# Designing a minibinder for a Ferroplasma hydrolase

The target is an AB hydrolase-1 domain-containing protein from Ferroplasma.

Target sequence: MLEDKFVTINDAKIHYIEDGEGFPFIICHGARFNARTYEETGTIQAVVDSGFHAMSIDFPGYGKSENLAMEMSTFISSFIDALKLEPVVILGASMGGEAVTGFATKYPDKVKALILVGAVGIAEFESDLSKLDGKPMLLIWGKNDSISAPGNYELLMRYNQSAEFSNIGRQHACYLDDSKGFNERIKEFLAKIK

Starting binder sequence: MEEFFKNPKLLDVLAEYIGLAKQPGGNDLQNVKFLKRVLRENGFDPSLVIPEDFESLSEEEIEEEFKEFIKELEEIVEKYR

The predicted pose of the binder on its target:
């Protein structure tokens, strides 16, 4: 198990785990998960094997992180600032995909590339999605994702001609039902942006 | 109410949400808020699924109420699917 790490943001202890060295790669979990999920799926190791410094966070109120009254997109920016990590490659799943999208449209210069996995709530950002045009972007959805409708990735692709799309696994948490395929697709993407 | 729960799209959303809700970790209140968002994005009224005062429960109360809520959703999916 990777060592528990903490950083203080507005008086709240925020938990994360990390491994590897190199360009920073931040992983943001979905609503029913936490930072350890991506250690268990082998995704942290896949990122490290690609030559990146992987950091998987617990959002405020999840896992070992304390509560913090802050929008999640602002939280991501604060985490990056606290660790002095800009720019980053950043992955967001589901709820984390909503947060990452919000962050990236607000601070596009802090983002080298994005990976969005079954992201929800994308329509909220439609007026700002053009700010992502040209950014390397990988979109991964389970083939039968009943939670995140196709409109979410269709909007992202409409506004970013560089976006790549893959169906991996079947369900919303596709990294659980096909973790090997998920990790392989991420490695392929990362090889192109290094 | 019965017509609402016979919708295959709703049943697919609920079935997948139930599977997610059984994963270790997370936050029960945030998972209820997540379901609200998901239902609305898929064109469903959350008030027909989520009890009206569920979010007013304490953190201690929500743990047991969430378990019962998931059981109720499982029964709905099994009945109408």
């Amino acid at each position: 198990m990777l060592e528990d790490k903490f950083v203080t943001i507005n008086d709240a202890k925020i938990h994360y785990i990390e491994d590897g060295e190199g360009f920073p790669f931040i992983i943001c979990h979905g609503a029913r998960f936490n930072a350890r999920t991506y250690e268990e799926t082998g995704t942290i190791q896949a990122v490290v094997d690609s030559g990146f410094h992987a950091m998987s966070i617990d959002f405020p109120g999840y896992g070992k992180s304390e509560n913090l009254a802050m929008e999640m997109s602002t939280f991501i920016s604060s985490f990056i600032d606290a660790l002095k990590l800009e720019p980053v490659v950043i992955l967001g799943a589901s709820m984390g995909g909503e947060a990452v999208t919000g962050f990236a449209t607000k601070y596009p210069d802090k983002v080298k590339a994005l990976i969005l996995v079954g992201a929800v709530g994308i329509a909220e950002f439609e007026s700002d999605l053009s700010k992502l045009d040209g950014k390397p972007m990988l979109l991964i959805w389970g083939k039968n994702d009943s939670i995140s409708a196709p409109g979410n990735y269709e909007l992202l692709m409409r506004y970013n001609q560089s976006a790549e799309f893959s169906n991996i696994g079947r369900q919303h948490a596709c990294y659980l039902d096909d973790s090997k395929g998920f990790n392989e697709r991420i490695k392929e993407f990362l090889a192109k942006i290094k | 109410m019965e017509e609402f729960f016979k919708n295959p799209k709703l049943l697919d959303v609920l079935a997948e949400y139930i599977g997610l809700a059984k994963q270790p970790g997370g936050n029960d209140l945030q998972n209820v808020k997540f379901l609200k968002r998901v239902l609305r994005e898929n064109g469903f009224d959350p008030s027909l699924v989520i009890p009206e005062d569920f979010e007013s429960l304490s953190e201690e109360e929500i743990e047991e109420e969430f378990k019962e809520f998931i059981k109720e959703l499982e029964e709905i999916v099994e009945k109408y699917r």

All structures here are computed, and effects on binding are inferred from the scoring of those models rather than measured.

## The faces of binder helices 2 and 3

Step 1. What do Y17L in helix 2 and F34Y in helix 3 do together?

Result: Predicted binding is far weaker than for the starting design, our first incumbent. Originally, binder Tyr17 grazes target Ile147, while Phe34 rests against target Ala31, Val120 and Ile147. The mutant cannot be placed reliably, and this step cannot apportion blame.

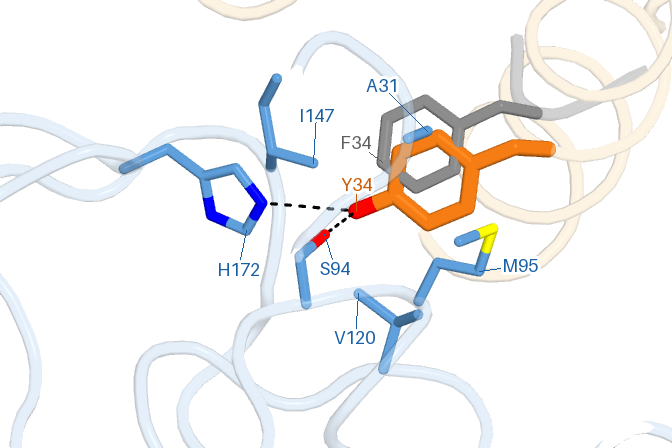
F34Y near target Ala31, Val120 and Ile147, with the old side chain gray, the new one orange and target residues blue. In every panel, a dashed line is a polar contact in that particular model; the discussion ignores those that don't recur across predictions.

Step 2. What about F34Y alone?

Result: Predicted binding weakens. Tyrosine keeps the ring's nonpolar contacts and adds hydrogen bonds to target Ser94 and His172. Elsewhere, binder Leu20 gains contact with target Arg32, but binder Asn27 loses its hydrogen bond to target Gly61. The new bonds may not repay the cost of burying a hydroxyl.

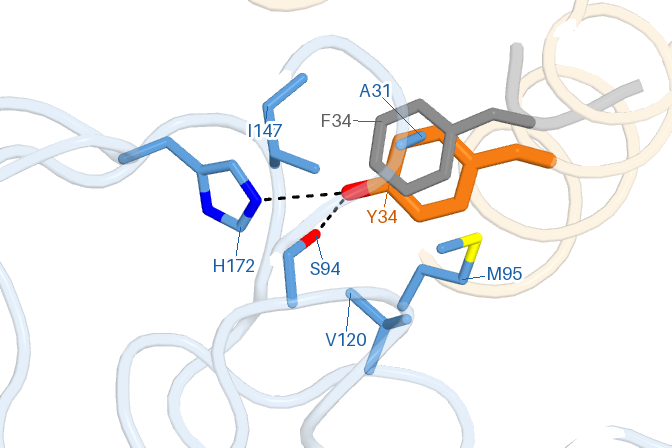
F34Y with target Ala31, Ser94, Val120, Ile147 and His172.

Step 3. How does the binder respond to E16A in helix 2 with F66H in helix 4?

Result: The pair is far inferior by the score, with no dependable pose. Binder Glu16 normally hydrogen-bonds to target Ser146 and His172 and lies against Ile147 and Gln171, whereas binder Phe66 only brushes target Arg32. Alanine cannot make those side-chain bonds, although F66H may also contribute.

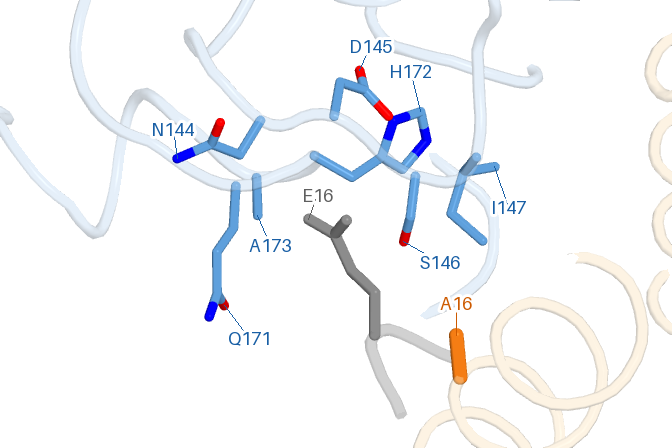
E16A with target Ser146, Ile147, Gln171 and His172.

Step 4. What happens with an aromatic ring there, E16Y?

Result: Predicted binding is weaker. Tyrosine leans on target Arg32, Ile147 and His172 but makes none of glutamate's hydrogen bonds. The binder shifts, forming some new contacts while its Leu20 leaves target Phe33 and His172. The ring seems a poor substitute for a polar anchor.

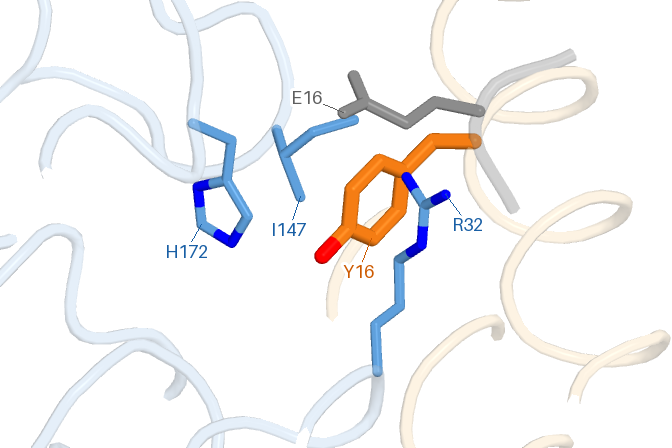
E16Y with target Arg32, Ile147 and His172, the old binder overlaid on the new pose.

Step 5. How does Y17L fare alone?

Result: It is inferior by the score, even though leucine sits more firmly against target Ile147 than tyrosine does. The contacts do not explain the decline. Both mutations from step 1 are thus unfavorable separately.

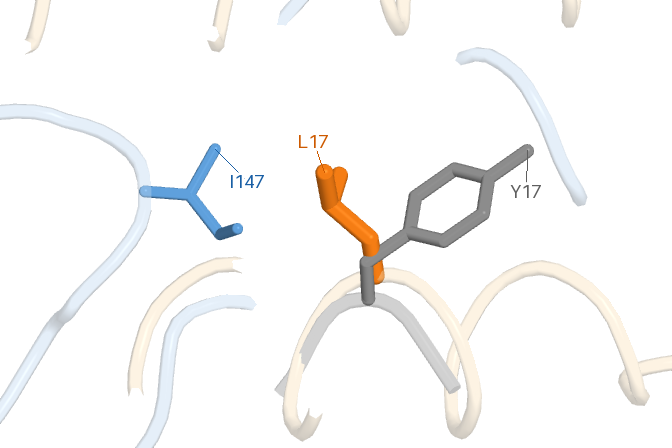
Y17L beside target Ile147.

Step 6. What follows from E41Q in helix 3 with F66I?

Result: Predicted binding is much weaker, and the model finds no convincing arrangement. In the incumbent, binder Glu41 hydrogen-bonds to the backbone of target Gly121. Removing its charge could matter, as could replacing Phe66, which might support the binder's fold.

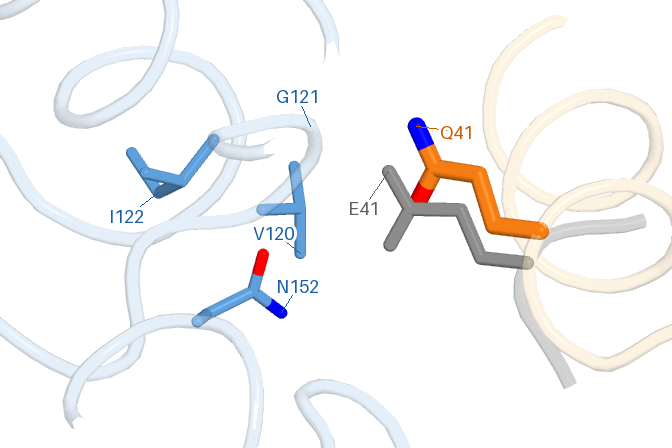
E41Q with target Val120, Gly121, Ile122 and Asn152.

Step 7. Can isoleucine stand in for phenylalanine, as F34I?

Result: The mutant is far inferior by the score and has no trustworthy pose. Isoleucine is hydrophobic but shorter and branched, and probably cannot fill the space among target Ala31, Val120 and Ile147. With step 2, this suggests a preference for a flat, wholly nonpolar ring.

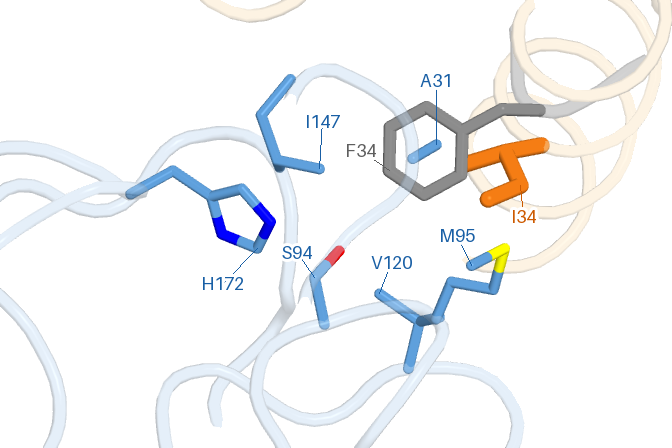
F34I with target Ala31, Val120 and Ile147.

Step 8. What does the shorter acid of E16D do?

Result: Predicted binding is weaker, and the binder's placement is uncertain. Aspartate keeps the charge but may fall short of target Ser146 and His172. Taken with alanine and tyrosine, it suggests that both reach and hydrogen-bonding geometry matter here.

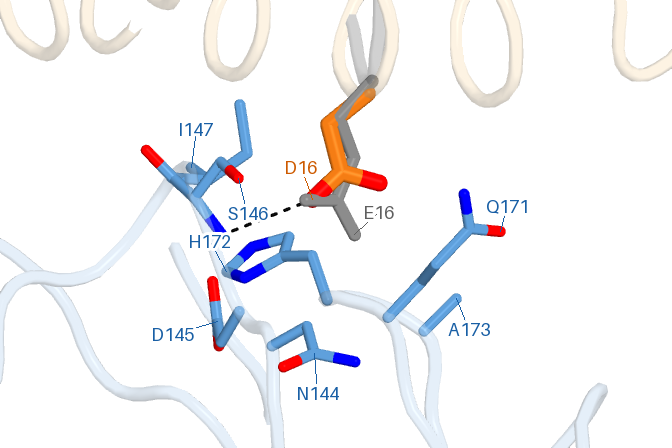
E16D with target Asp145, Ser146, Ile147 and His172.

## Along helix 3 and across to helix 2

Step 9. What is the effect of N42H in helix 3?

Result: Predicted binding is stronger, and this design becomes the incumbent. Asparagine hydrogen-bonds to the backbone of target Ile147. Histidine keeps that bond, adds one to the Ser146 backbone and settles against Ala149. A polar ring appears to suit this loop, offering both bonding groups and a surface for packing.

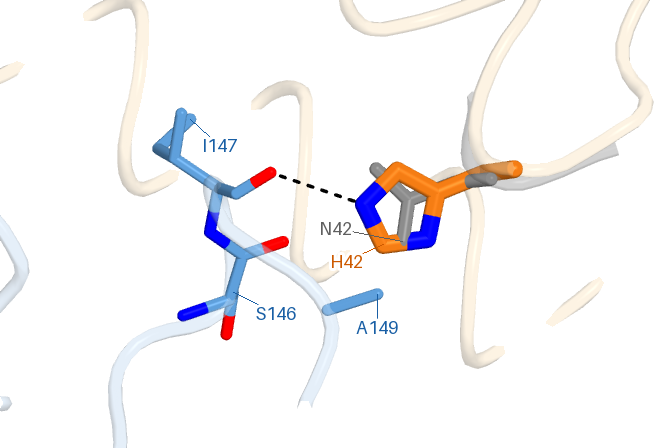
N42H with target Ser146, Ile147 and Ala149.

Step 10. How does L20F in helix 2 combine with E41Q?

Result: The combination is far inferior by the score. Binder Leu20 nestles against target Phe33, Ile147 and His172; phenylalanine keeps only His172 of these and engages Arg32 instead. Binder Gln41 retains the bond to target Gly121. Altered packing is a plausible cause, but E41Q, also present in step 6, is never tested alone.

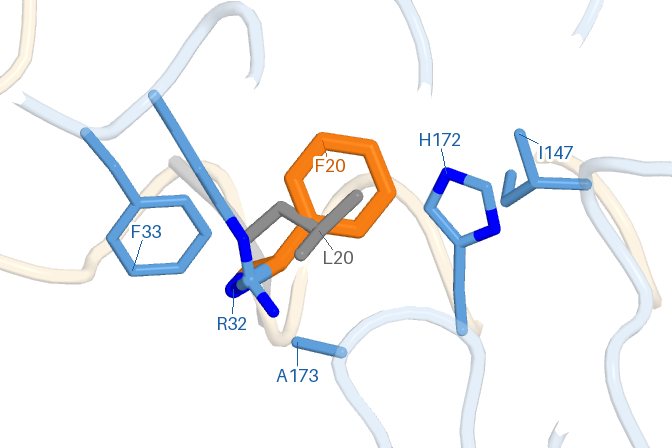
L20F with target Arg32, Phe33, Ile147 and His172.

Step 11. What about Q30D and R37P, both in helix 3?

Result: Predicted binding comes out weaker. Binder Asp30 stays against target Tyr62 and adds a hydrogen bond to it. However, Pro37 gives up arginine's salt bridge to target Glu98, and binder Phe34 loses touch with target Ala31. Proline also tends to distort helices, making it the likelier culprit, though the two effects are not separated.

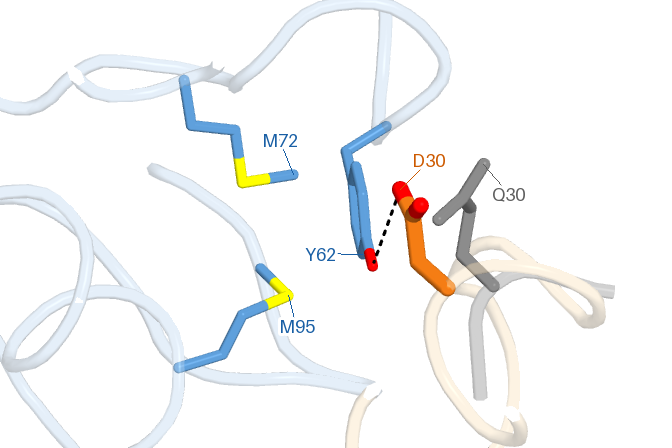
Q30D with target Tyr62, Met72 and Met95.

Step 12. What comes of G19K in helix 2 with N31L in helix 3?

Result: This pair is superior by the score and joins N42H in the incumbent. Binder Lys19 just reaches target Gln171, where glycine has no lasting contact. Binder Leu31 keeps asparagine's packing against target Arg32 and extends it to target Ala31. Better nonpolar coverage may help, as may replacing a flexible glycine in a helix; neither mutation can take sole credit.

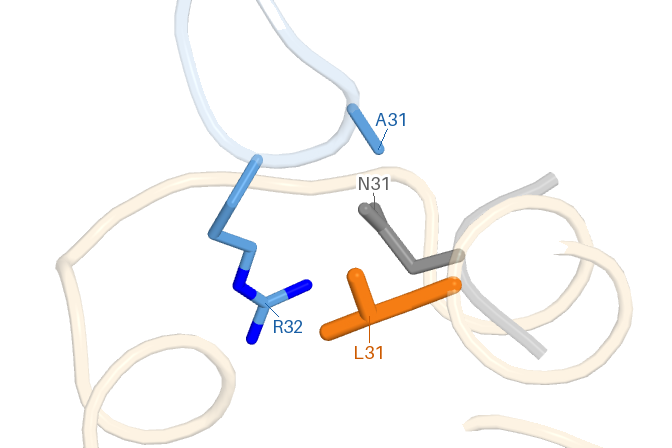
N31L with target Ala31 and Arg32.

## The binder's loops and the start of helix 3

Step 13. Does the loop mutation S58D make a difference?

Result: Predicted binding is essentially unchanged, so the incumbent stays. Neither serine nor aspartate makes sustained contact with the target, which probably explains the indifference. Binder Lys19 moves against target Gln171 without evident benefit.

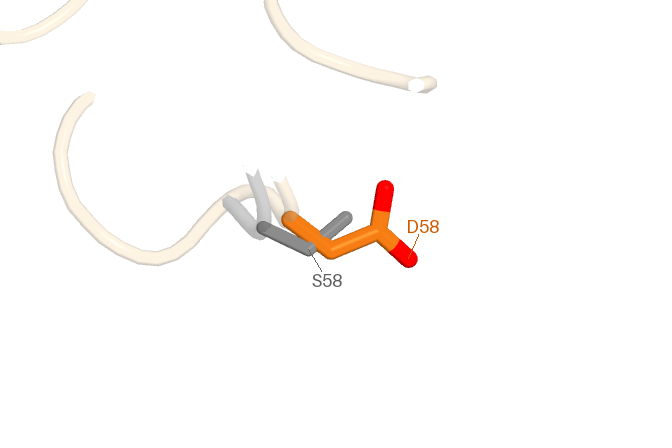
S58D, with no target residue near enough to show.

Step 14. What do two leucines, N27L in the loop before helix 3 and Q30L within the helix, bring?

Result: The design is inferior by the score. Binder Asn27 hydrogen-bonds to the backbone of target Gly61 and rests on Tyr62, whereas Leu27 only skims the surface. Binder Leu30 preserves glutamine's packing on Tyr62. The lost bond suggests a need for polar groups here, though neither mutation is isolated.

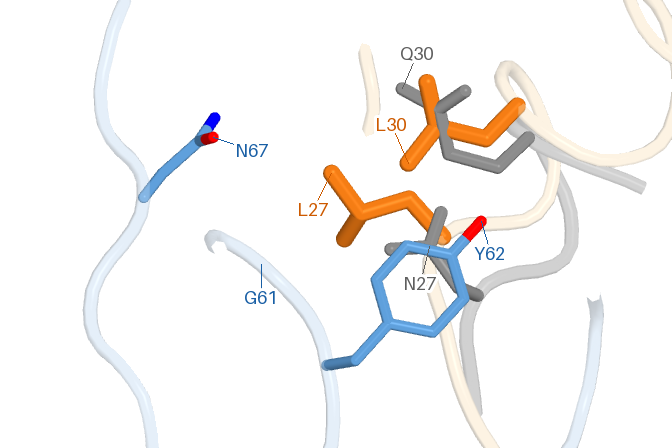
N27L and Q30L with target Gly61, Tyr62 and Asn67.

Step 15. What does G26E do in the same loop?

Result: Predicted binding grows stronger, and G26E is carried forward. Glycine grazes target Arg32, while glutamate has no steady partner. Its neighbor, binder Asn27, now packs against Arg32 and hydrogen-bonds to it and to the backbone of target Ala31. Meanwhile, binder Glu16 loosens its hold on target Ser146 and moves away from the like-charged Asp145. The benefit looks indirect, perhaps arising from a reshaped loop.

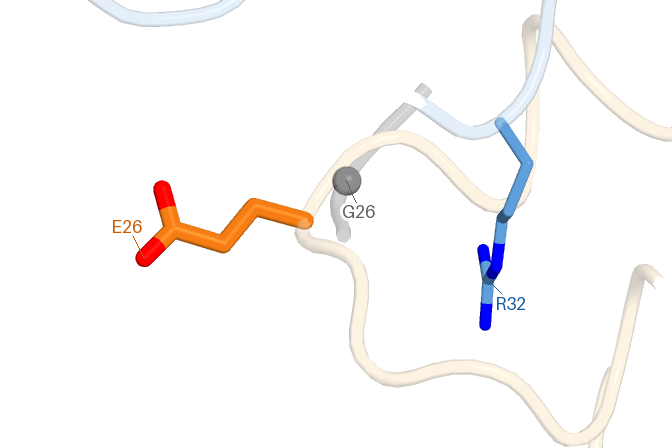
G26E near target Arg32.

Step 16. How do two aspartates, N27D and L31D, perform?

Result: Predicted binding is far weaker, and the incumbent stands. Binder Asp27 loses asparagine's bonds to target Ala31 and Arg32 and its packing on Tyr62. Binder Asp31 forms a salt bridge with Arg32 but gives up leucine's contact with target Ala31. Aspartate lacks asparagine's hydrogen-bond donor, and acids flanking binder Asp28 may repel one another; either could outweigh the new bridge.

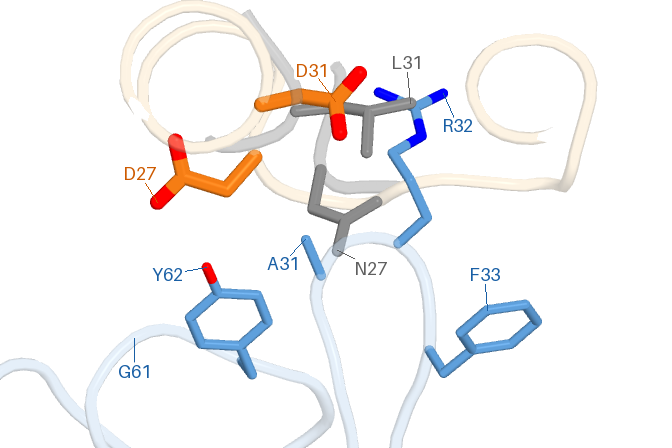
N27D and L31D with target Ala31, Arg32, Gly61 and Tyr62.

## The whole interface

The best design carries G19K, G26E, N31L and N42H. Its predicted binding is far stronger than that of the starting design, and its interface is modelled with confidence.

Final binder sequence: MEEFFKNPKLLDVLAEYIKLAKQPGENDLQLVKFLKRVLREHGFDPSLVIPEDFESLSEEEIEEEFKEFIKELEEIVEKYR

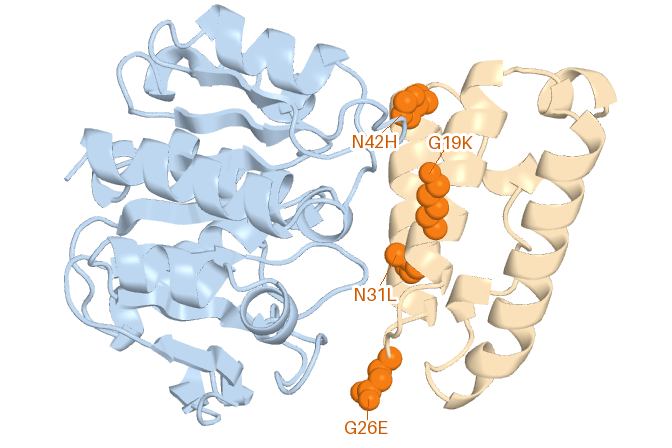
The final complex, with the target pale blue, the binder pale orange and the mutated side chains as orange spheres.

The predictions favor a nonpolar center: binder Phe34 against target Ala31, Val120 and Ile147, supported by Val38 on Ile147 and Leu20 on Phe33. They also favor precisely placed polar groups around it, with glutamate at binder position 16 reaching the backbone of target His172, and histidine at 42 reaching those of Ser146 and Ile147.

Target Arg32 is a second hub, receiving backbone hydrogen bonds from binder Ala21 and Gln23, a hydrogen bond from Asn27, a salt bridge from Asp28 and packing from Leu31. Glutamate at binder position 26 appears to help indirectly. The best model also pairs binder Gln30 with target Gly61 and Tyr62, Arg37 with Glu98, and Glu41 with Gly121 and Asn152.

The predictions disfavor tyrosine or isoleucine at binder position 34, aspartate or tyrosine at 16, and leucine at 17. Paired mutations argue more tentatively against replacing Leu20, Asn27, Glu41 or Phe66, putting proline in helix 3, or crowding acids around target Arg32. Above all, they favor preserving the fit of these anchors over adding a bond at their expense.